Fitting a nanobody to an HTH domain-containing protein from Clostridium chauvoei

A surface that mixes aliphatic and aromatic side chains with charged ones asks a binder to cover greasy groups without stranding charges away from water. This site on an HTH domain-containing protein from Clostridium chauvoei posed that problem across its helices and both chain ends. Every structure and binding outcome described here was computed, not measured.

Target sequence: MTGRVLIILRILSDKKIHTLEELSYKSEIPSSTIRRYINSFKDFGVEIESTRGPYGGYILKKFYYM

Starting nanobody: QVQLVESGGGLVQAGGSLRLSCAASGRTSDIVKMGWFRQAQGKEREFVATIITISGRTYYTNSVKGRFTISRDDATNTVYLQMNSLKPEDTAIYYCAATLLYYDDDTGRIVGETYWGQGTQVTVSS

Modelled complex:
């Protein structure tokens, strides 16, 4: 079993743009929960960028570790 | 919340090989990376190798590249360090480490925490 935060990071690991709806569908995690995770990633040092527009989404730029 | 059990250390002649193992138990679903550090007598603990669980990507310190290989068995949450072409400079206590990454619903924050094994001695004789 893989933790919910790690599932989201795994999907983003291909370094491509993923919409919130796509992330929710693939992970089976509610969109509101995913949004909270992404907001918290910046404080933890995971670099995720948001893109705007009807095809916007999230893209992982850098994943730091300790 | 995570326990790490290391094995495989010992005495080996220079040029020889050893394979270290580290089995994780407990809250293993939140492990984002596992790896190895080492500490030689009189020195600070230094990074050796790590593997990222979600991508399989590996990283090594320069002095072990080409000689050491880290790998992981997802089914058993066990990480391995295959150490080839061993040198006296590789003599150290080797520590397994696991870093957990999870979201704490109560605080609304991502938590990162690293757990350590007890260490296993590797001694390389010339």
């Amino acid at each position: 079993m893989t933790g919910r935060v790690l599932i989201i990071l795994r999907i983003l690991s291909d370094k491509k743009i993923h919409t919130l709806e796509e992330l929710s569908y693939k992970s089976e995690i509610p969109s509101s929960t995913i949004r909270r995770y992404i907001n918290s990633f910046k404080d933890f040092g995971v670099e995720i960028e948001s893109t705007r527009g009807p095809y916007g989404g999230y893209i992982l730029k850098k994943f730091y570790y300790m | 919340q995570v326990q790490l059990v290391e094995s495989g250390g010992g005495l080996v002649q220079a040029g020889g090989s050893l394979r270290l193992s580290c089995a994780a138990s407990g809250r293993t679903s939140d492990i984002v990376k596992m790896g190895w550090f080492r500490q030689a007598q009189g020195k600070e603990r230094e990074f050796v190798a790590t593997i990222i669980t979600i991508s399989g990507r590996t990283y090594y310190t320069n002095s072990v590249k080409g000689r050491f290989t880290i790998s992981r068995d997802d089914a058993t949450n066990t990480v391995y360090l295959q150490m080839n072409s061993l040198k006296p400079e590789d003599t150290a206590i080797y520590y397994c480490a696991a870093t957990l990454l999870y979201y704490d619903d109560d605080t609304g924050r991502i938590v990162g925490e690293t757990y350590w094994g007890q260490g296993t001695q590797v001694t390389v004789s010339s």

Residues are numbered sequentially along each chain, not by an antibody scheme. Each round made swaps in the running best, initially the starting nanobody, and was judged against it.

Round 1 swapped leucine 101 to tyrosine in CDR3, and predicted affinity was far lower. Leu101 had nestled against target Val5, Leu6, Phe44 and Phe63, whereas the variant could not be placed reliably. This nonpolar cluster probably had little room for a bulky ring with a hydroxyl.

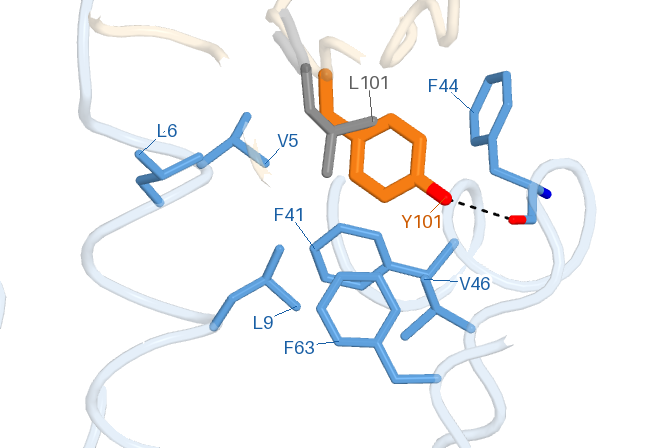
Leucine 101 (gray) to tyrosine (orange), with target residues including Val5, Leu6, Phe44 and Phe63 in blue. Only one of the repeated predictions is pictured each time, with dashes for its possible hydrogen bonds; the description keeps to bonds found in a majority of the models.

Round 2 paired serine 29 to asparagine in CDR1 with tyrosine 103 to arginine in CDR3, and was predicted to impair binding severely. Ser29 had touched target Met1 and Thr2 and made a backbone hydrogen bond with Gly3, while Tyr103 had rested on target Arg36 and Tyr37. No dependable complex emerged. Repulsion between the arginines was plausible, but neither swap was tested alone.

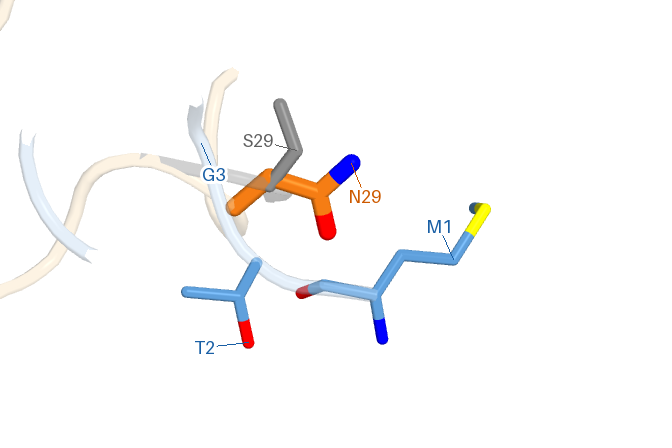
Serine 29 to asparagine, beside target Met1, Thr2 and Gly3.

In round 3, valine 32 to leucine in CDR1 and serine 55 to threonine in CDR2 together outperformed the running best in silico. Leu32 retained valine's contacts with target Leu6 and Phe63, and Thr55 grazed target Ser13 and Met66, where serine had lacked a steady partner. Binder Lys33 left target Tyr65. Either added carbon may have improved the fit, and both swaps were carried forward.

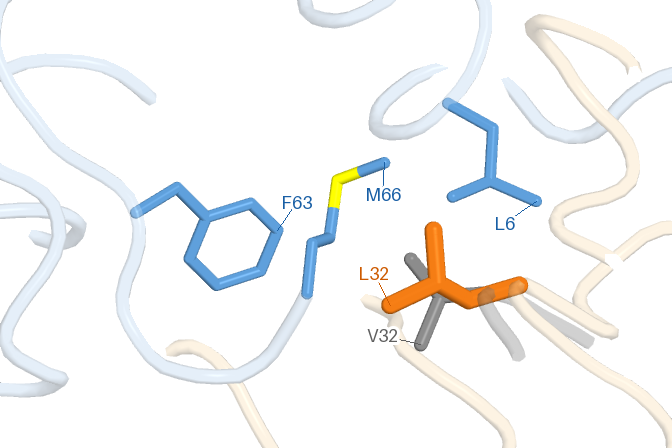
Valine 32 to leucine, with target Leu6, Phe63 and Met66.

Round 4 changed isoleucine 52 to valine and isoleucine 54 to methionine in CDR2, a pair expected to reduce affinity. Val52 no longer reached target Met66, and Met54 kept target Leu9 and Arg10 but lost Leu6. Thinner nonpolar packing at either position could have been responsible.

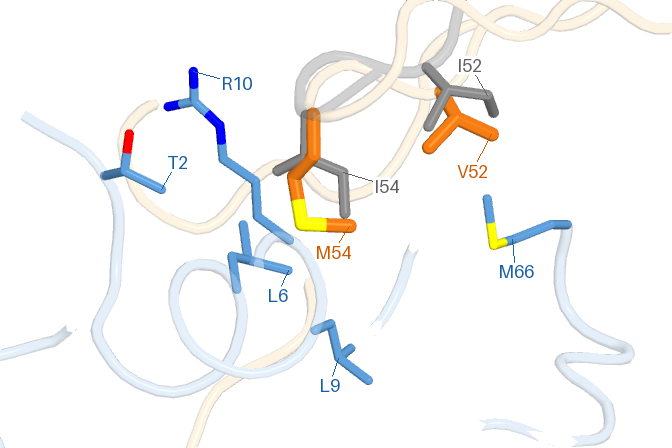
Isoleucine 54 to methionine and isoleucine 52 to valine, near target Leu6, Leu9, Arg10 and Met66.

With isoleucine 110 to lysine in CDR3, round 5 gave much lower predicted affinity. Ile110 had covered target Val5, Ser40, Phe41 and Phe44. Lysine formed a salt bridge with target Asp43 but gave up Val5, Phe41 and a backbone hydrogen bond to Ser40. The ion pair apparently did not repay the cost of bringing a charge to this largely nonpolar patch.

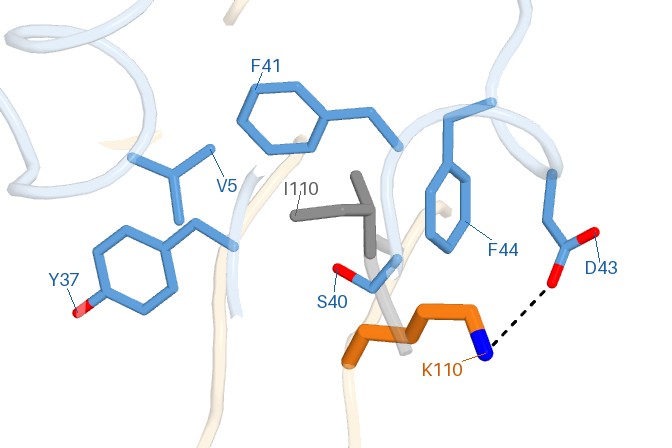
Isoleucine 110 to lysine, with target Val5, Ser40, Phe41, Asp43 and Phe44.

Round 6, leucine 101 to aspartate, underperformed badly in silico. Leucine's packing against target Val5, Leu6 and Phe44 gave way to a complex too uncertain to interpret. Stripping water from a carboxylate among such residues was probably too costly.

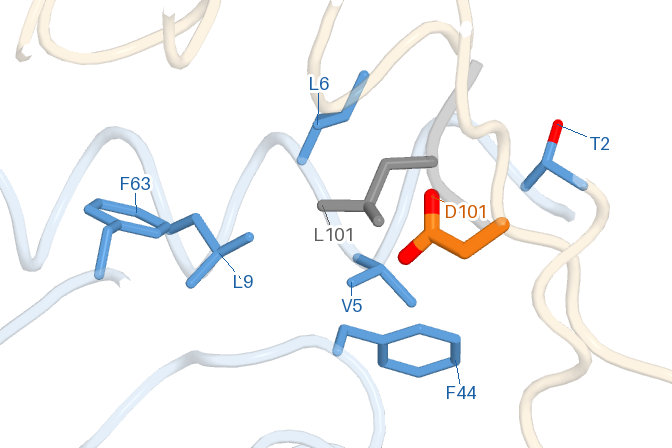
Leucine 101 to aspartate, among target Val5, Leu6, Phe44 and Phe63.

Round 7 combined arginine 109 to tyrosine with valine 111 to leucine in CDR3, and predicted affinity was lower. Arg109 had formed a salt bridge with target Asp43, while tyrosine found no lasting partner. Residue 111 only brushed target Phe44 in either form, and binder Ile110 lost that ring. The missing ion pair was a possible cause, though the swap at 111 could also have contributed.

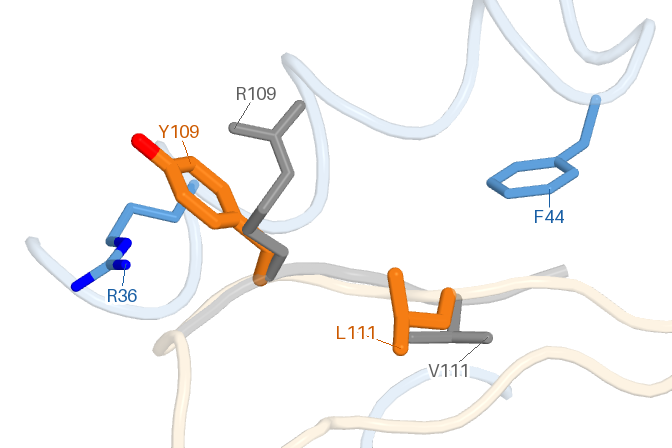
Arginine 109 to tyrosine and valine 111 to leucine, with target Arg36 and Phe44 and the old binder overlaid on the new pose.

Round 8 introduced isoleucine 52 to phenylalanine and isoleucine 110 to glutamine, which together were predicted to impair binding. The nanobody shifted, with residue 52 moving from target Met66 to Val46 and Phe63, and binder Leu32 losing Phe63. Gln110 touched target Tyr37 and hydrogen-bonded to Ser40, but left Val5, Phe41 and Phe44. Amid this rearrangement, neither swap could be singled out.

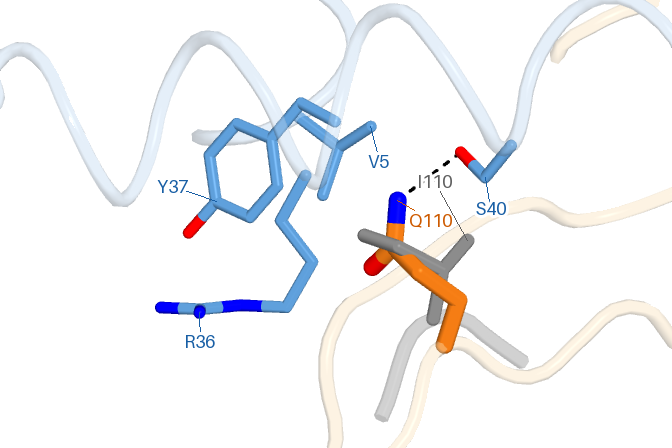
Isoleucine 110 to glutamine, near target Val5, Tyr37 and Ser40, with the old binder overlaid on the new pose.

Round 9 trimmed isoleucine 110 to alanine and left predicted affinity about the same. Alanine still met target Ser40 and Phe44, though not Val5 or Phe41, and binder Lys33 regained target Tyr65. This suggested that lysine's charge or length had mattered more than the lost packing. The running best kept isoleucine.

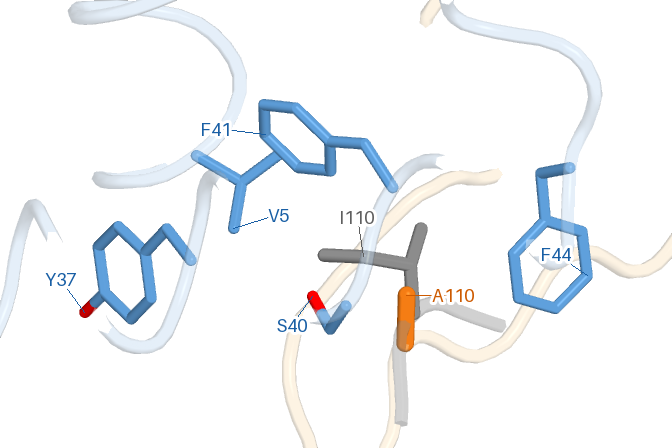
Isoleucine 110 to alanine, with target Val5, Ser40, Phe41 and Phe44.

In round 10, leucine 32 to tyrosine plus tyrosine 103 to leucine underperformed in silico. Tyr32 preserved the contacts with target Leu6 and Phe63. Leu103 held target Tyr37 but lost Arg36 and Ser40, perhaps because it could not span the helix surface as a broad ring had.

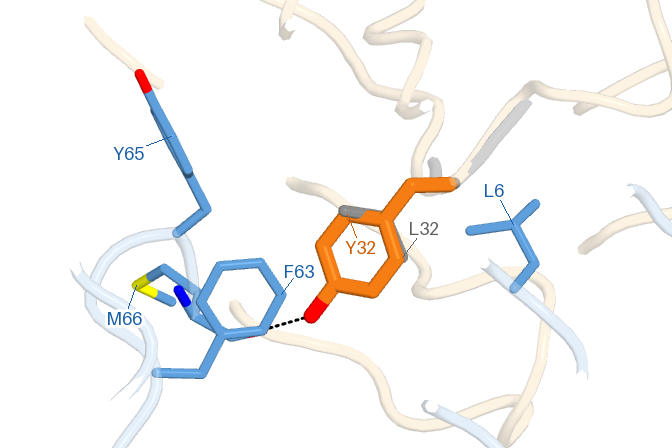
Leucine 32 to tyrosine, with target Leu6, Phe63, Tyr65 and Met66.

Round 11 tested leucine 32 to tyrosine alone, and predicted affinity was essentially unchanged. The ring lay against target Leu6 and Phe63 just as leucine had, which pointed to the swap at 103 as the likelier liability in round 10. Leu32 stayed.

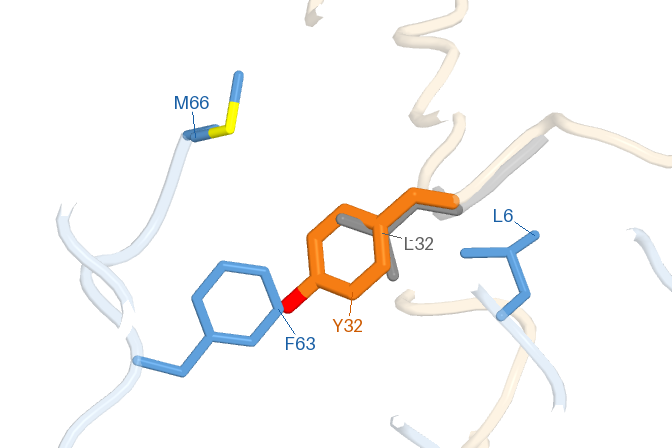
Leucine 32 to tyrosine, beside target Leu6, Phe63 and Met66.

Serine 29 to lysine and leucine 101 to glutamine, in round 12, were expected to reduce affinity sharply. Ser29 had sat at the target's N-terminus and Leu101 on target Val5, Leu6 and Phe44, but the variant had no trustworthy binding geometry. A polar amide in that cluster was the natural suspect given rounds 1 and 6, although its effect was not isolated.

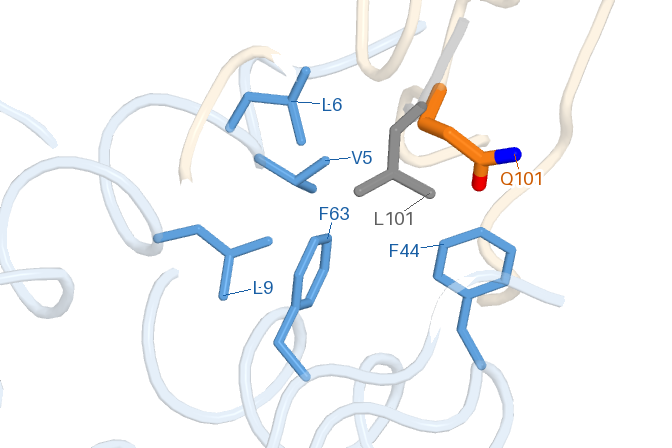
Leucine 101 to glutamine, among target Val5, Leu6, Phe44 and Phe63.

Round 13 swapped valine 111 to methionine and lowered predicted affinity. Both side chains merely skimmed target Phe44, so the local contacts did not explain the result. Elsewhere, binder Ser29 lost target Thr2, and binder Arg57 approached the similarly charged target Lys15.

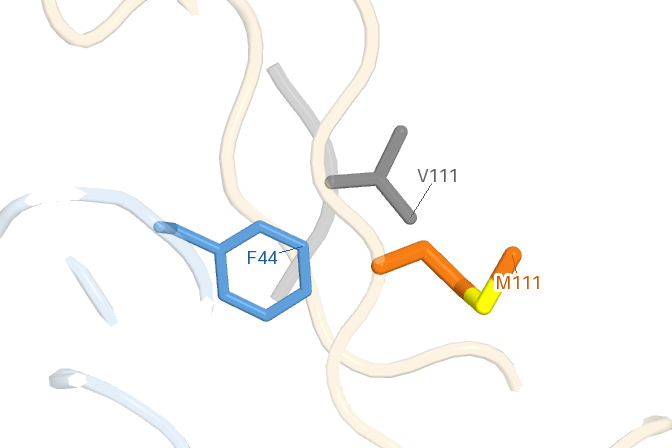
Valine 111 to methionine, next to target Phe44.

Round 14 joined serine 29 to isoleucine with glycine 108 to aspartate in CDR3, and was predicted to impair binding. Ile29 kept serine's contacts and added packing on target Gly3. Asp108 traded glycine's backbone hydrogen bond to target Ser40 for a salt bridge with Arg36, which parted from binder Tyr103. That trade may have been unfavorable, but the swaps were not separated.

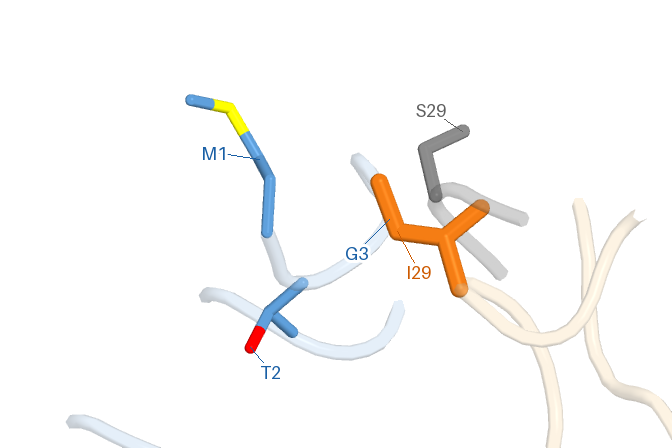
Serine 29 to isoleucine, beside target Met1, Thr2 and Gly3.

Round 15 swapped glycine 112 to serine in CDR3 and was expected to enhance affinity. Glycine had hardly reached target Phe44, whereas serine packed against it and hydrogen-bonded to target Tyr65, which binder Thr99 now also touched. A small hydroxyl side chain seemed well suited to linking the target's helix and C-terminal tail. The swap joined the running best.

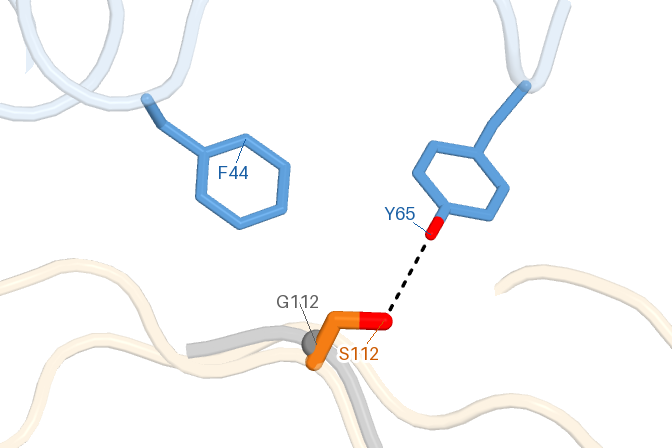
Glycine 112 to serine, with target Phe44 and Tyr65.

Isoleucine 54 to valine, in round 16, underperformed in silico. The shorter side chain kept target Leu6 and Arg10 but lost Leu9 and Met66. Binder Tyr59 also lost its hydrogen bond to the Met66 backbone, and binder Thr99 left target Tyr65. Isoleucine's extra carbon probably helped it reach both helix and tail.

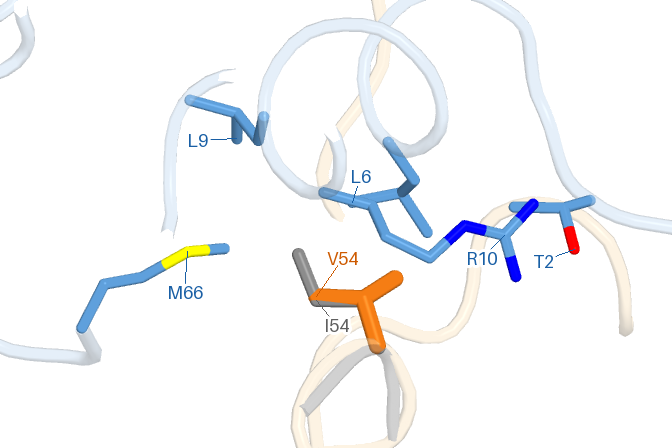
Isoleucine 54 to valine, near target Leu6, Leu9, Arg10 and Met66.

Round 17 changed serine 29 to arginine, with no appreciable effect on predicted affinity. Arginine lost target Met1 but kept Thr2 and the backbone hydrogen bond with Gly3, suggesting that the main chain mattered more here than the side chain. Serine was retained.

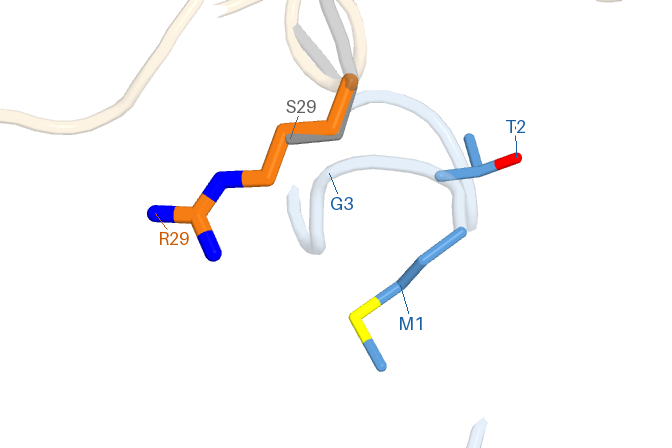
Serine 29 to arginine, beside target Met1, Thr2 and Gly3.

The overall best came from round 15 and carried valine 32 to leucine, serine 55 to threonine and glycine 112 to serine. Its predicted affinity was far higher than the starting nanobody's, and its interface was modelled with confidence.

Final nanobody: QVQLVESGGGLVQAGGSLRLSCAASGRTSDILKMGWFRQAQGKEREFVATIITITGRTYYTNSVKGRFTISRDDATNTVYLQMNSLKPEDTAIYYCAATLLYYDDDTGRIVSETYWGQGTQVTVSS

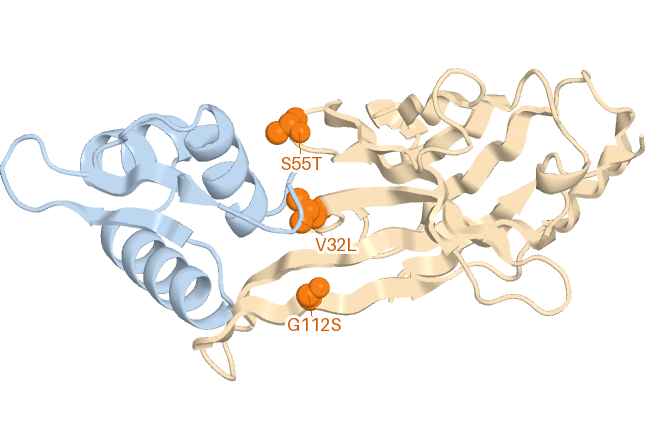
The final complex, with the target pale blue, the binder pale orange and side chains that differ from the start as orange spheres.

Above all, the predictions favored leucine at binder position 101, against target Val5, Leu6, Phe44 and Phe63. Around it, they favored isoleucine at 54 over valine, a small hydrogen-bonding serine at 112, and a sizeable hydrophobic group at 32, where leucine and tyrosine fared alike. Paired swaps gave less direct support to binder Tyr103, Ile52, Thr55, Gly108 and Arg109. Position 110 accepted isoleucine or alanine, and position 29 serine or arginine. The predictions argued against bulky, polar or charged replacements at 101, longer side chains at 111, and new salt bridges gained at the expense of existing packing and backbone hydrogen bonds.